The target is a bacterial DUF1905 domain-containing protein, and the binder is a helical miniprotein of 92 residues.

Target sequence: MKPKTYTFKAKLWIYPGNTAWHFVTINKVLAKKINDDRMEPRGGWGSIPMTVSVGDTVWDTSIFWSKDGTFLLPIKNEVRKKEGIYADDTVHVTLATRHR

Starting binder: DEEEFEQAVDHFQEWAAQAREVFKKLGGEPDEERERFLIALARAEANSNDRDALEALEERIKELREKYEENDAIYLALRMVGSEVEDLIRAQ

This is the structural model for those sequences.
Amino acid sequence: MKPKTYTFKAKLWIYPGNTAWHFVTINKVLAKKINDDRMEPRGGWGSIPMTVSVGDTVWDTSIFWSKDGTFLLPIKNEVRKKEGIYADDTVHVTLATRHR
Amino acid sequence: DEEEFEQAVDHFQEWAAQAREVFKKLGGEPDEERERFLIALARAEANSNDRDALEALEERIKELREKYEENDAIYLALRMVGSEVEDLIRAQ
């Protein structure tokens, strides 16, 4: 199956009450497109496996469905350190679907 | 793939540590289901190449997520750990 890719910009934010958790939000419009492209496999964890590219860093992770119709993408500490990105920065993200 | 597995172990351990912290801060009083999850989590961390340990953890997460469905932070933490467990199983 051919990977599908999505590119967007979003602000990095810290989850309230957990300063270790950094996310970007995939807005409702893009979230719907990603869901429609996948047909409807919700997976056991409400997640979609992705290869993510930010700057020069590429890594495998998942995006997580949110009740407000968005997806959350966690940006782990290793990536943030390597790319020098902090909360409130605008992050340029490329997602590619992957097989698990 | 050895490199893919090593990355998956790193991701899993980061999310496992965060899940413990979220439970500590937001999980309320301890109970047996939470204890069983924490034991399974520790075993999977120590034995990340052991499929049985990973599958046992996956089962504990499935049981526990329904209990915490209304606690957004806990529910998300469980789903993040579960997603990393799937990656570890597939990377073996």
């Amino acid at each position: 199956m051919k990977p599908k890719t999505y590119t967007f910009k979003a602000k990095l934010w810290i989850y309230p009450g957990n300063t270790a958790w950094h996310f970007v939000t995939i807005n409702k419009v893009l979230a719907k497109k990603i869901n429609d492209d996948r047909m409807e496999p919700r997976g056991g964890w409400g997640s979609i496996p992705m290869t993510v590219s930010v700057g020069d860093t590429v890594w495998d992770t998942s995006i997580f469905w949110s009740k407000d119709g968005t997806f959350l993408l966690p940006i782990k500490n290793e990536v943030r350190k390597k790319e020098g990105i902090y909360a409130d920065d605008t992050v340029h993200v490329t997602l590619a679907t992957r097989h698990r | 793939d050895e490199e893919e597995f090593e990355q998956a172990v790193d991701h899993f351990q980061e999310w496992a540590a965060q899940a413990r912290e979220v439970f500590k801060k937001l999980g309320g009083e301890p109970d047996e289901e939470r204890e069983r999850f924490l034991i399974a989590l520790a075993r999977a961390e120590a034995n990340s190449n052991d499929r049985d340990a990973l599958e046992a953890l996956e089962e504990r997460i499935k049981e526990l997520r329904e209990k915490y469905e209304e606690n957004d932070a806990i529910y998300l933490a469980l789903r993040m750990v579960g997603s990393e467990v799937e990656d570890l199983i597939r990377a073996q």

The site spans strands bearing F23, S62, F64 and P74, loops bearing Y15, W21 and W45, and the basic residues K67, K76, R98 and R100. All structures and binding effects described here are computed, and none is measured. Each design is compared with the parent sequence, the best obtained so far. Replacements are always in the binder, and the partners they contact belong to the target.

The first design combines E14->F, E58->Q and S83->A. E14 grazes target K76 and N77, E58 lies against W45, and S83 hydrogen-bonds to S62 and R100 beside F64. Predicted affinity is greatly reduced. F14 rests on K76, but Q58 scarcely reaches W45 and A83 keeps only F64. Removing the serine hydroxyl is a plausible cause.

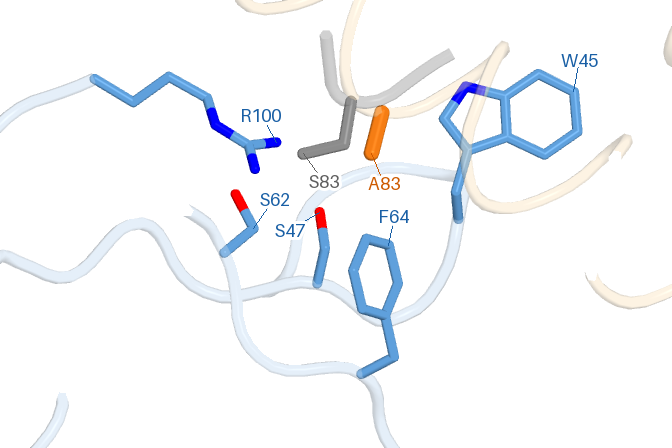
S83->A near target W45, S62, F64 and R100, with the old side chain gray, the new one orange and target residues blue. Dashes in these pictures mark polar contacts in a single prediction; the description keeps to bonds found in a majority of the models.

The next design carries E70->K, M80->N and R90->Y. E70 has no stable partner, M80 nestles among target W21, F23 and F64, and R90 lies along R100. These replacements make the binder bind far worse in prediction. No reliable complex emerges, perhaps because a short polar amide suits the aromatic patch poorly.

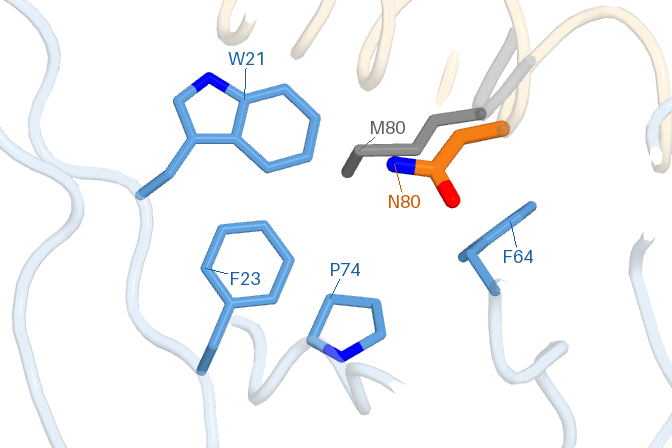
M80->N with target W21, F23, F64 and P74.

H11->M, Q18->Y and I61->Q follow. H11 hydrogen-bonds to target K76 and the D60 backbone, Q18 bonds to W21, and I61 touches W45. Modelled binding deteriorates. Y18 and Q61 retain their tryptophan neighbours, but M11 only brushes D60 and T61. The hydrogen bonds lost at positions 11 and 18 may account for the decline.

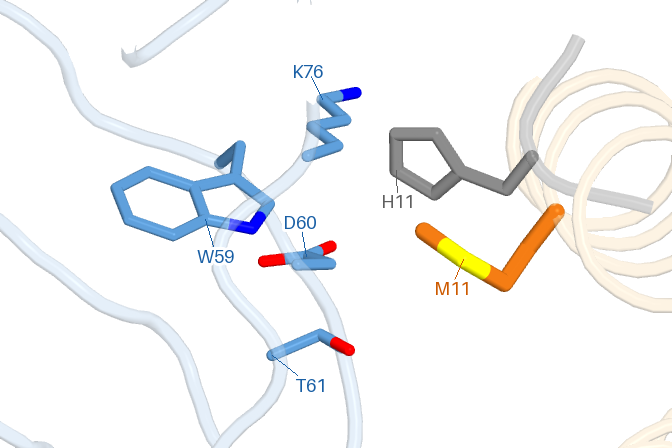
H11->M with target W59, D60, T61 and K76.

Another design pairs H11->Q, at the histidine bonded to target D60 and K76, with K62->R, at a lysine resting on W45. This variant is predicted to bind far more tightly and becomes the parent sequence. Q11 keeps the D60 backbone bond, adds one to T61 and lies against K76, while R62 stays on W45. Binder E14 and W15 also settle against target N77 and K76, respectively. A flexible amide may seat helix 1 better, although neither replacement is tested alone.

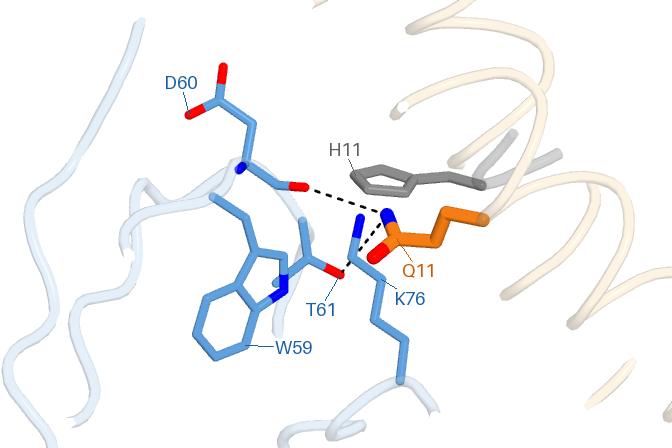
H11->Q with target W59, D60, T61 and K76.

W15->Y, Q18->Y and R79->M are then combined. Binder W15 covers target P74 and K76, Q18 contacts N18, A20 and W21, and R79 bonds to the G46 and W65 backbones. Their expected effect is to weaken binding. Both tyrosines touch W21, and M79 stays against W45 and F64 without the backbone bonds. Nonpolar contact probably cannot substitute for arginine's hydrogen-bond donors.

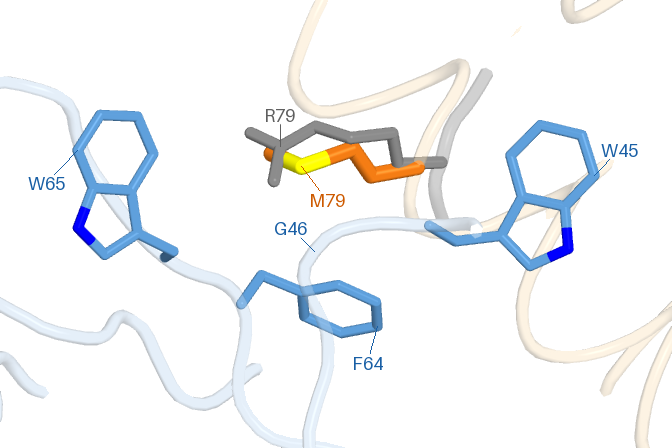
R79->M with target W45, G46, F64 and W65.

In the design with W15->M, I61->F and E86->M, the original residues touch target P74 and K76, W45, and both W45 and R100, respectively. The variant is predicted to be strongly affinity-lowering. M15 finds no lasting partner, F61 remains on W45, and M86 gives up a hydrogen bond to W45 and a salt bridge to R100. Losing the broad indole at position 15 may contribute.

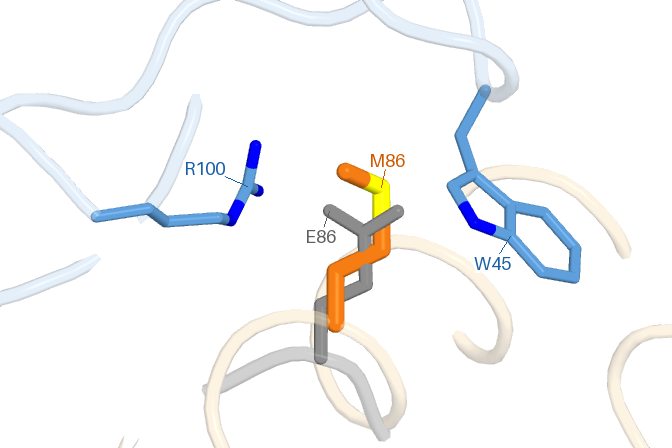
E86->M with target W45 and R100.

L76->M and E86->R alter the leucine lying among target Y15, W21, F23 and F64 and the glutamate paired with R100. Computed affinity drops sharply. M76 keeps only W21 and F23, and R86 hardly reaches G44 and W45. Poorer aromatic packing and a positive charge near R100 could both be responsible.

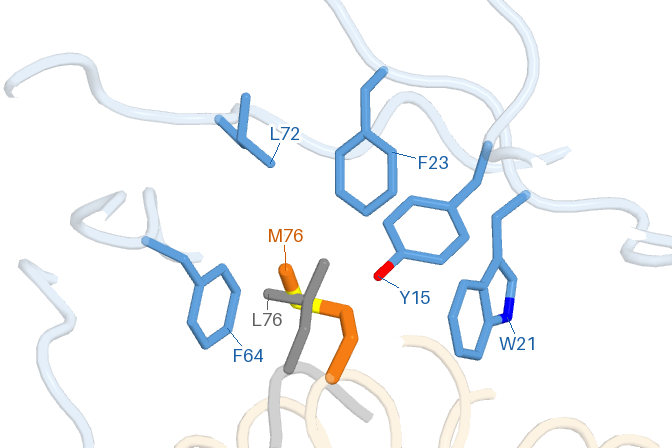
L76->M with target Y15, W21, F23, F64 and L72.

R62->A and E86->P remove an arginine on target W45 and the same glutamate. The binder is expected to bind about as well as before, and the parent sequence is retained. A62 skims W45, and P86 touches R100 without a salt bridge. Neither original side chain appears essential, which suggests that the earlier losses involving position 86 reflect more than the missing bridge.

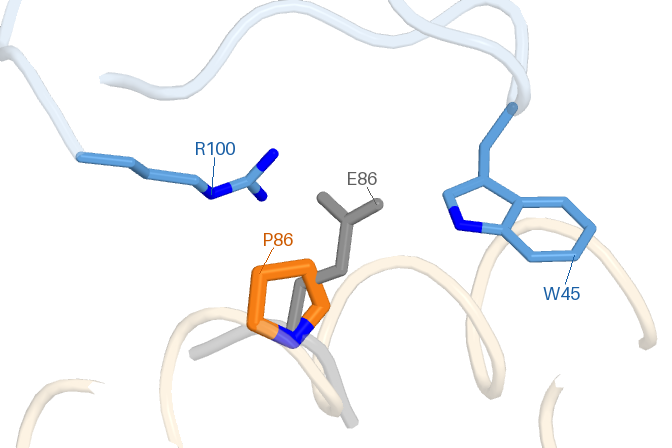
E86->P with target W45 and R100.

D72->N and D87->L each remove an acid, the first paired with target K67 and the second with R98 and R100. Predicted binding deteriorates severely. The binder shifts, leaving N72 just touching Y15 and L87 against P49, and Q11 loses its bond to D60. These charge pairs may together hold helix 4 in register.

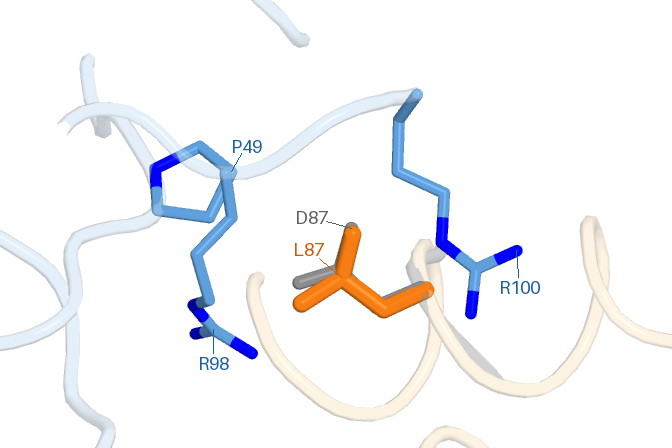
D87->L with target P49, R98 and R100, the old binder laid onto the new pose.

The following design contains E14->Q, Q18->L and E58->S. E14 contacts target K76 and bonds to the N77 backbone, Q18 bonds to N18, and E58 lies on W45. It binds far less tightly in the model. Q14 turns to E78, L18 touches A20 and W21 without hydrogen bonding, and S58 barely reaches W45. Several small losses probably accumulate.

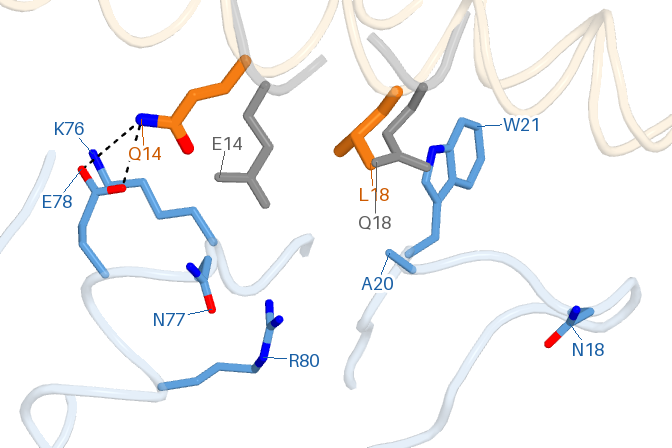
E14->Q and Q18->L with target N18, A20, W21, K76, N77 and E78.

E14->Y and E58->M revisit the glutamates beside target K76 and N77 and beside W45. The predicted effect is weaker binding. M58 preserves the W45 contact, whereas Y14 rests on K76 without the N77 bond. An acid may suit the neighbourhood of this lysine better than a ring does.

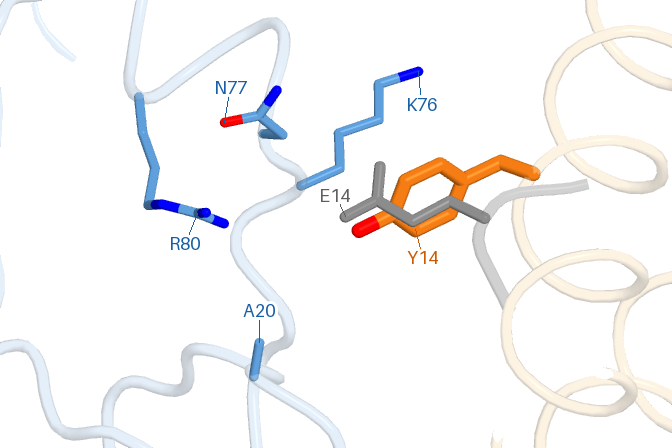
E14->Y with target A20, K76, N77 and R80.

R65->E, M80->A and S83->N come next. Binder R65 lies on target W45 and bonds to the G44 backbone, M80 contacts W21, F23, F64 and P74, and S83 bonds to S62 and R100. The combination is computed to be strongly affinity-lowering. Its placement on the target is uncertain, but alanine would presumably leave the aromatic patch unfilled.

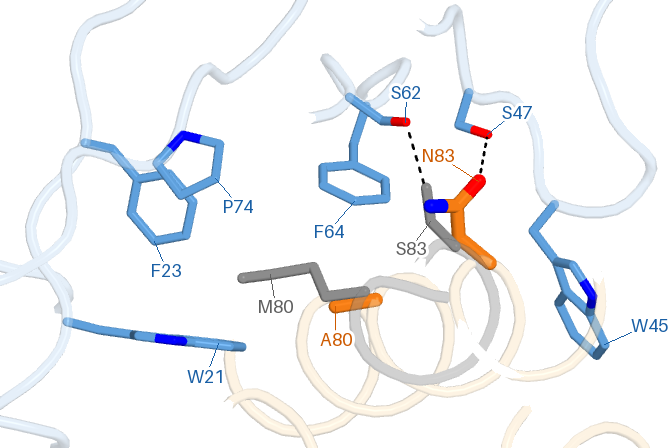
S83->N and M80->A with target W21, F23, W45, S62, F64 and P74.

E69->R, D87->S and R90->E redistribute charge. The E69 backbone bonds to target K67, D87 bridges R98 and R100, and R90 flanks R100. Expected affinity is reduced. R69 and S87 have no persistent partners, while E90 forms a salt bridge with R100. That new pair apparently fails to offset the losses.

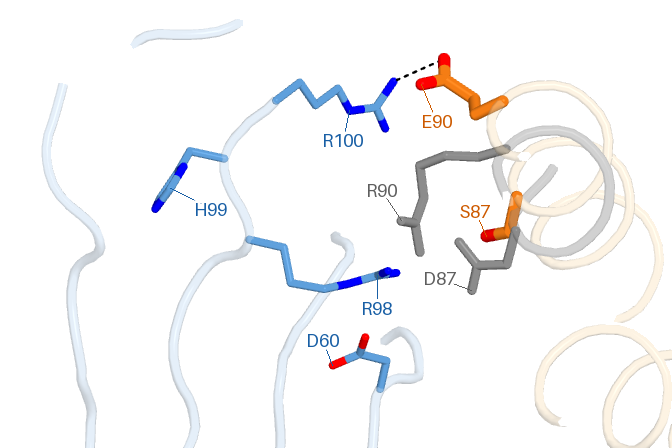
D87->S and R90->E with target D60, R98, H99 and R100.

I61->W and R65->F change two residues on target W45, the arginine also bonding to the G44 backbone. They make the binder bind much worse in prediction. W61 still touches W45, but F65 disengages. Large rigid rings may fit around this tryptophan less readily than the original chains.

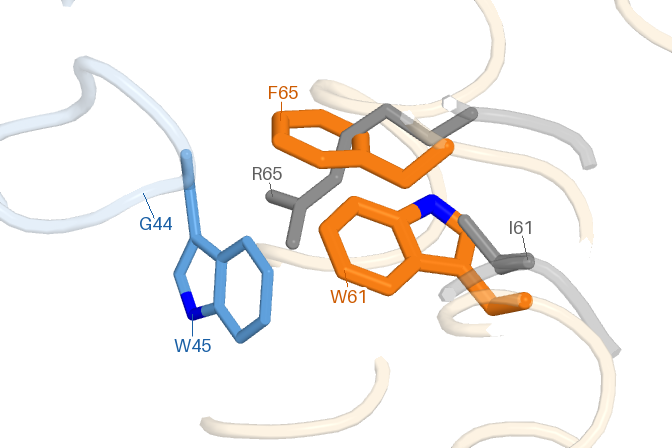
R65->F and I61->W with target G44 and W45.

L76->F and D87->E enlarge the leucine in the target's aromatic patch and the aspartate between R98 and R100. Modelled binding deteriorates greatly. F76 gains L72 but loses Y15, and E87 keeps R98 and touches P49 while losing R100. Side-chain shape and length seem to matter even when chemical character is conserved.

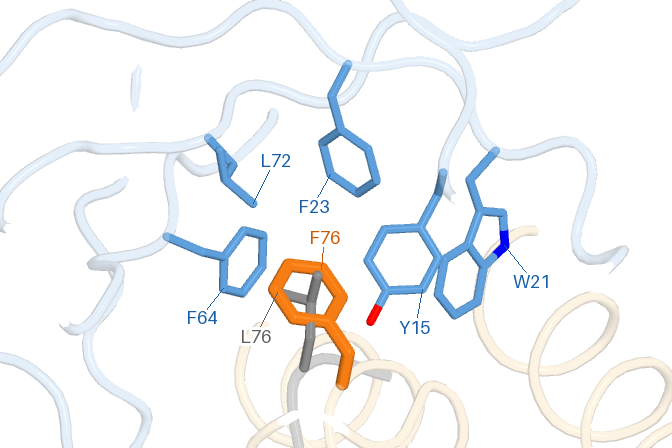
L76->F with target Y15, W21, F23, F64 and L72.

D72->E, L76->P and R79->L all fall in helix 4, where the original residues engage target K67, the aromatic patch, and the G46 and W65 backbones, respectively. The variant is predicted to bind far less tightly. No dependable binding geometry is found. Proline probably disturbs the helix, and leucine cannot supply the arginine's hydrogen bonds.

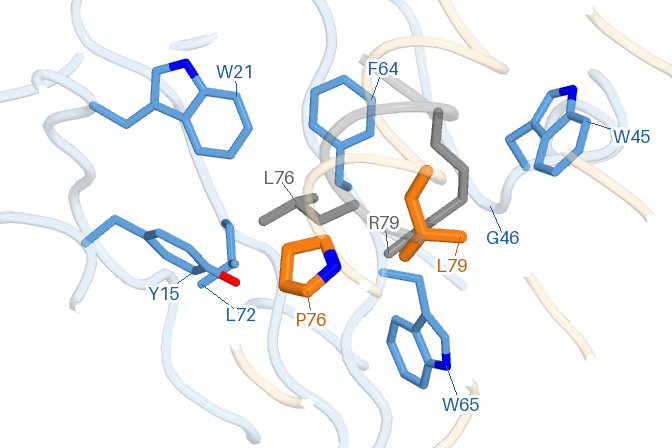
L76->P and R79->L with target Y15, W21, W45, G46, F64 and W65.

D72->E, A73->K and S83->N alter the same helix. D72 pairs with target K67, A73 touches Y15, and S83 bonds to S62 and R100. Their computed effect is to strengthen binding, and the design becomes the parent sequence. E72 only grazes Y15 and K67, but K73 extends over Y15 and W21 to bond with the G17 backbone. N83 keeps the serine's partners, adds a bond to S47 and touches W45. The longer reach at positions 73 and 83 likely helps, and the earlier losses with D72->E and S83->N probably arose from the accompanying replacements.

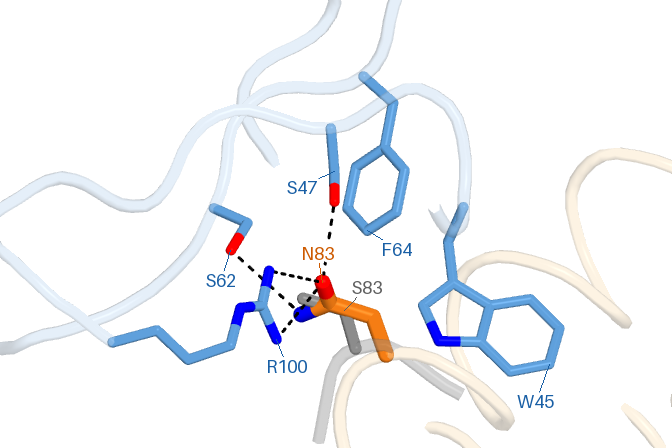
S83->N with target W45, S47, S62, F64 and R100.

Q7->N and V22->A shorten a glutamine that brushes target K76 and a valine that rests on W21. The variant is predicted to be affinity-lowering. Neither new residue keeps a partner, and binder E14 loses K76 and N77. Even peripheral contacts may help to position helix 1.

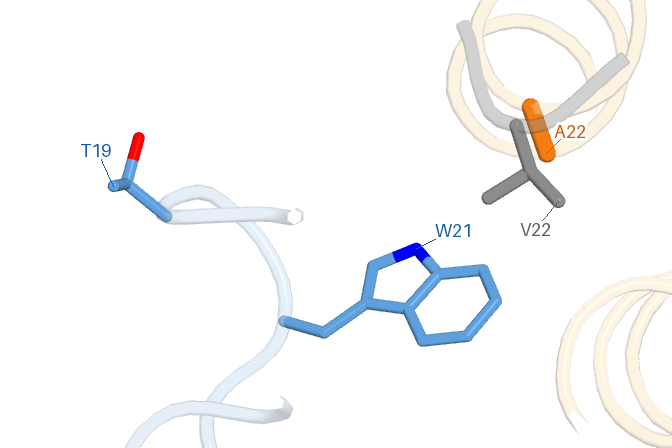
V22->A with target T19 and W21.

E72->Y and M80->W replace a glutamate lightly touching target Y15 and K67 and the methionine against W21, F23, F64 and P74. Predicted affinity falls steeply. The model yields no trustworthy complex, possibly because tryptophan is too bulky for the space that methionine fills.

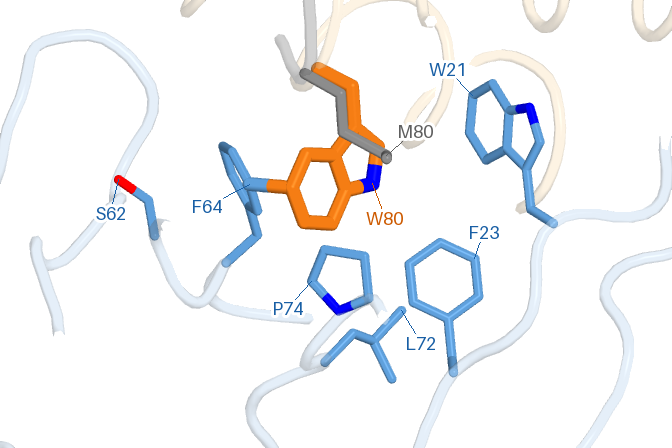
M80->W with target W21, F23, S62, F64, L72 and P74.

The best design overall carries H11->Q, K62->R, D72->E, A73->K and S83->N. It is predicted to bind far better than the starting binder, with a confidently modelled interface in which binder E70 now pairs with target K67.

Final binder: DEEEFEQAVDQFQEWAAQAREVFKKLGGEPDEERERFLIALARAEANSNDRDALEALEERIRELREKYEENEKIYLALRMVGNEVEDLIRAQ

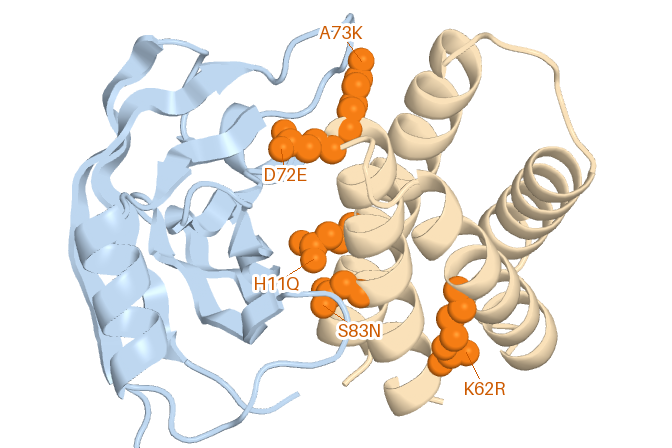
The final complex, with the target pale blue, the binder pale orange and side chains that differ from the start as orange spheres.

Because the replacements come in groups, the preferences at single positions remain inferences. The predictions favor a helix 4 that presents L76 and M80 to the aromatic patch around target W21, F23 and F64; every design changing the size, shape or polarity of either fares far worse. Around this core they favor long or polar side chains: K73 reaching the target's G17 loop, R79 donating to backbone carbonyls, N83 bonding to S47, S62 and R100, and the short acid D87 bridging R98 and R100. On helix 1 they favor hydrogen bonding from Q11, E14 and Q18 and packing from W15 and V22, and on helix 3 they favor E58, I61 and R65 around target W45. Binder positions 62 and 86 appear more tolerant. The predictions disfavor adding bulky rings, trading hydrogen bonds for nonpolar contact, and trimming side chains that rest on target W21.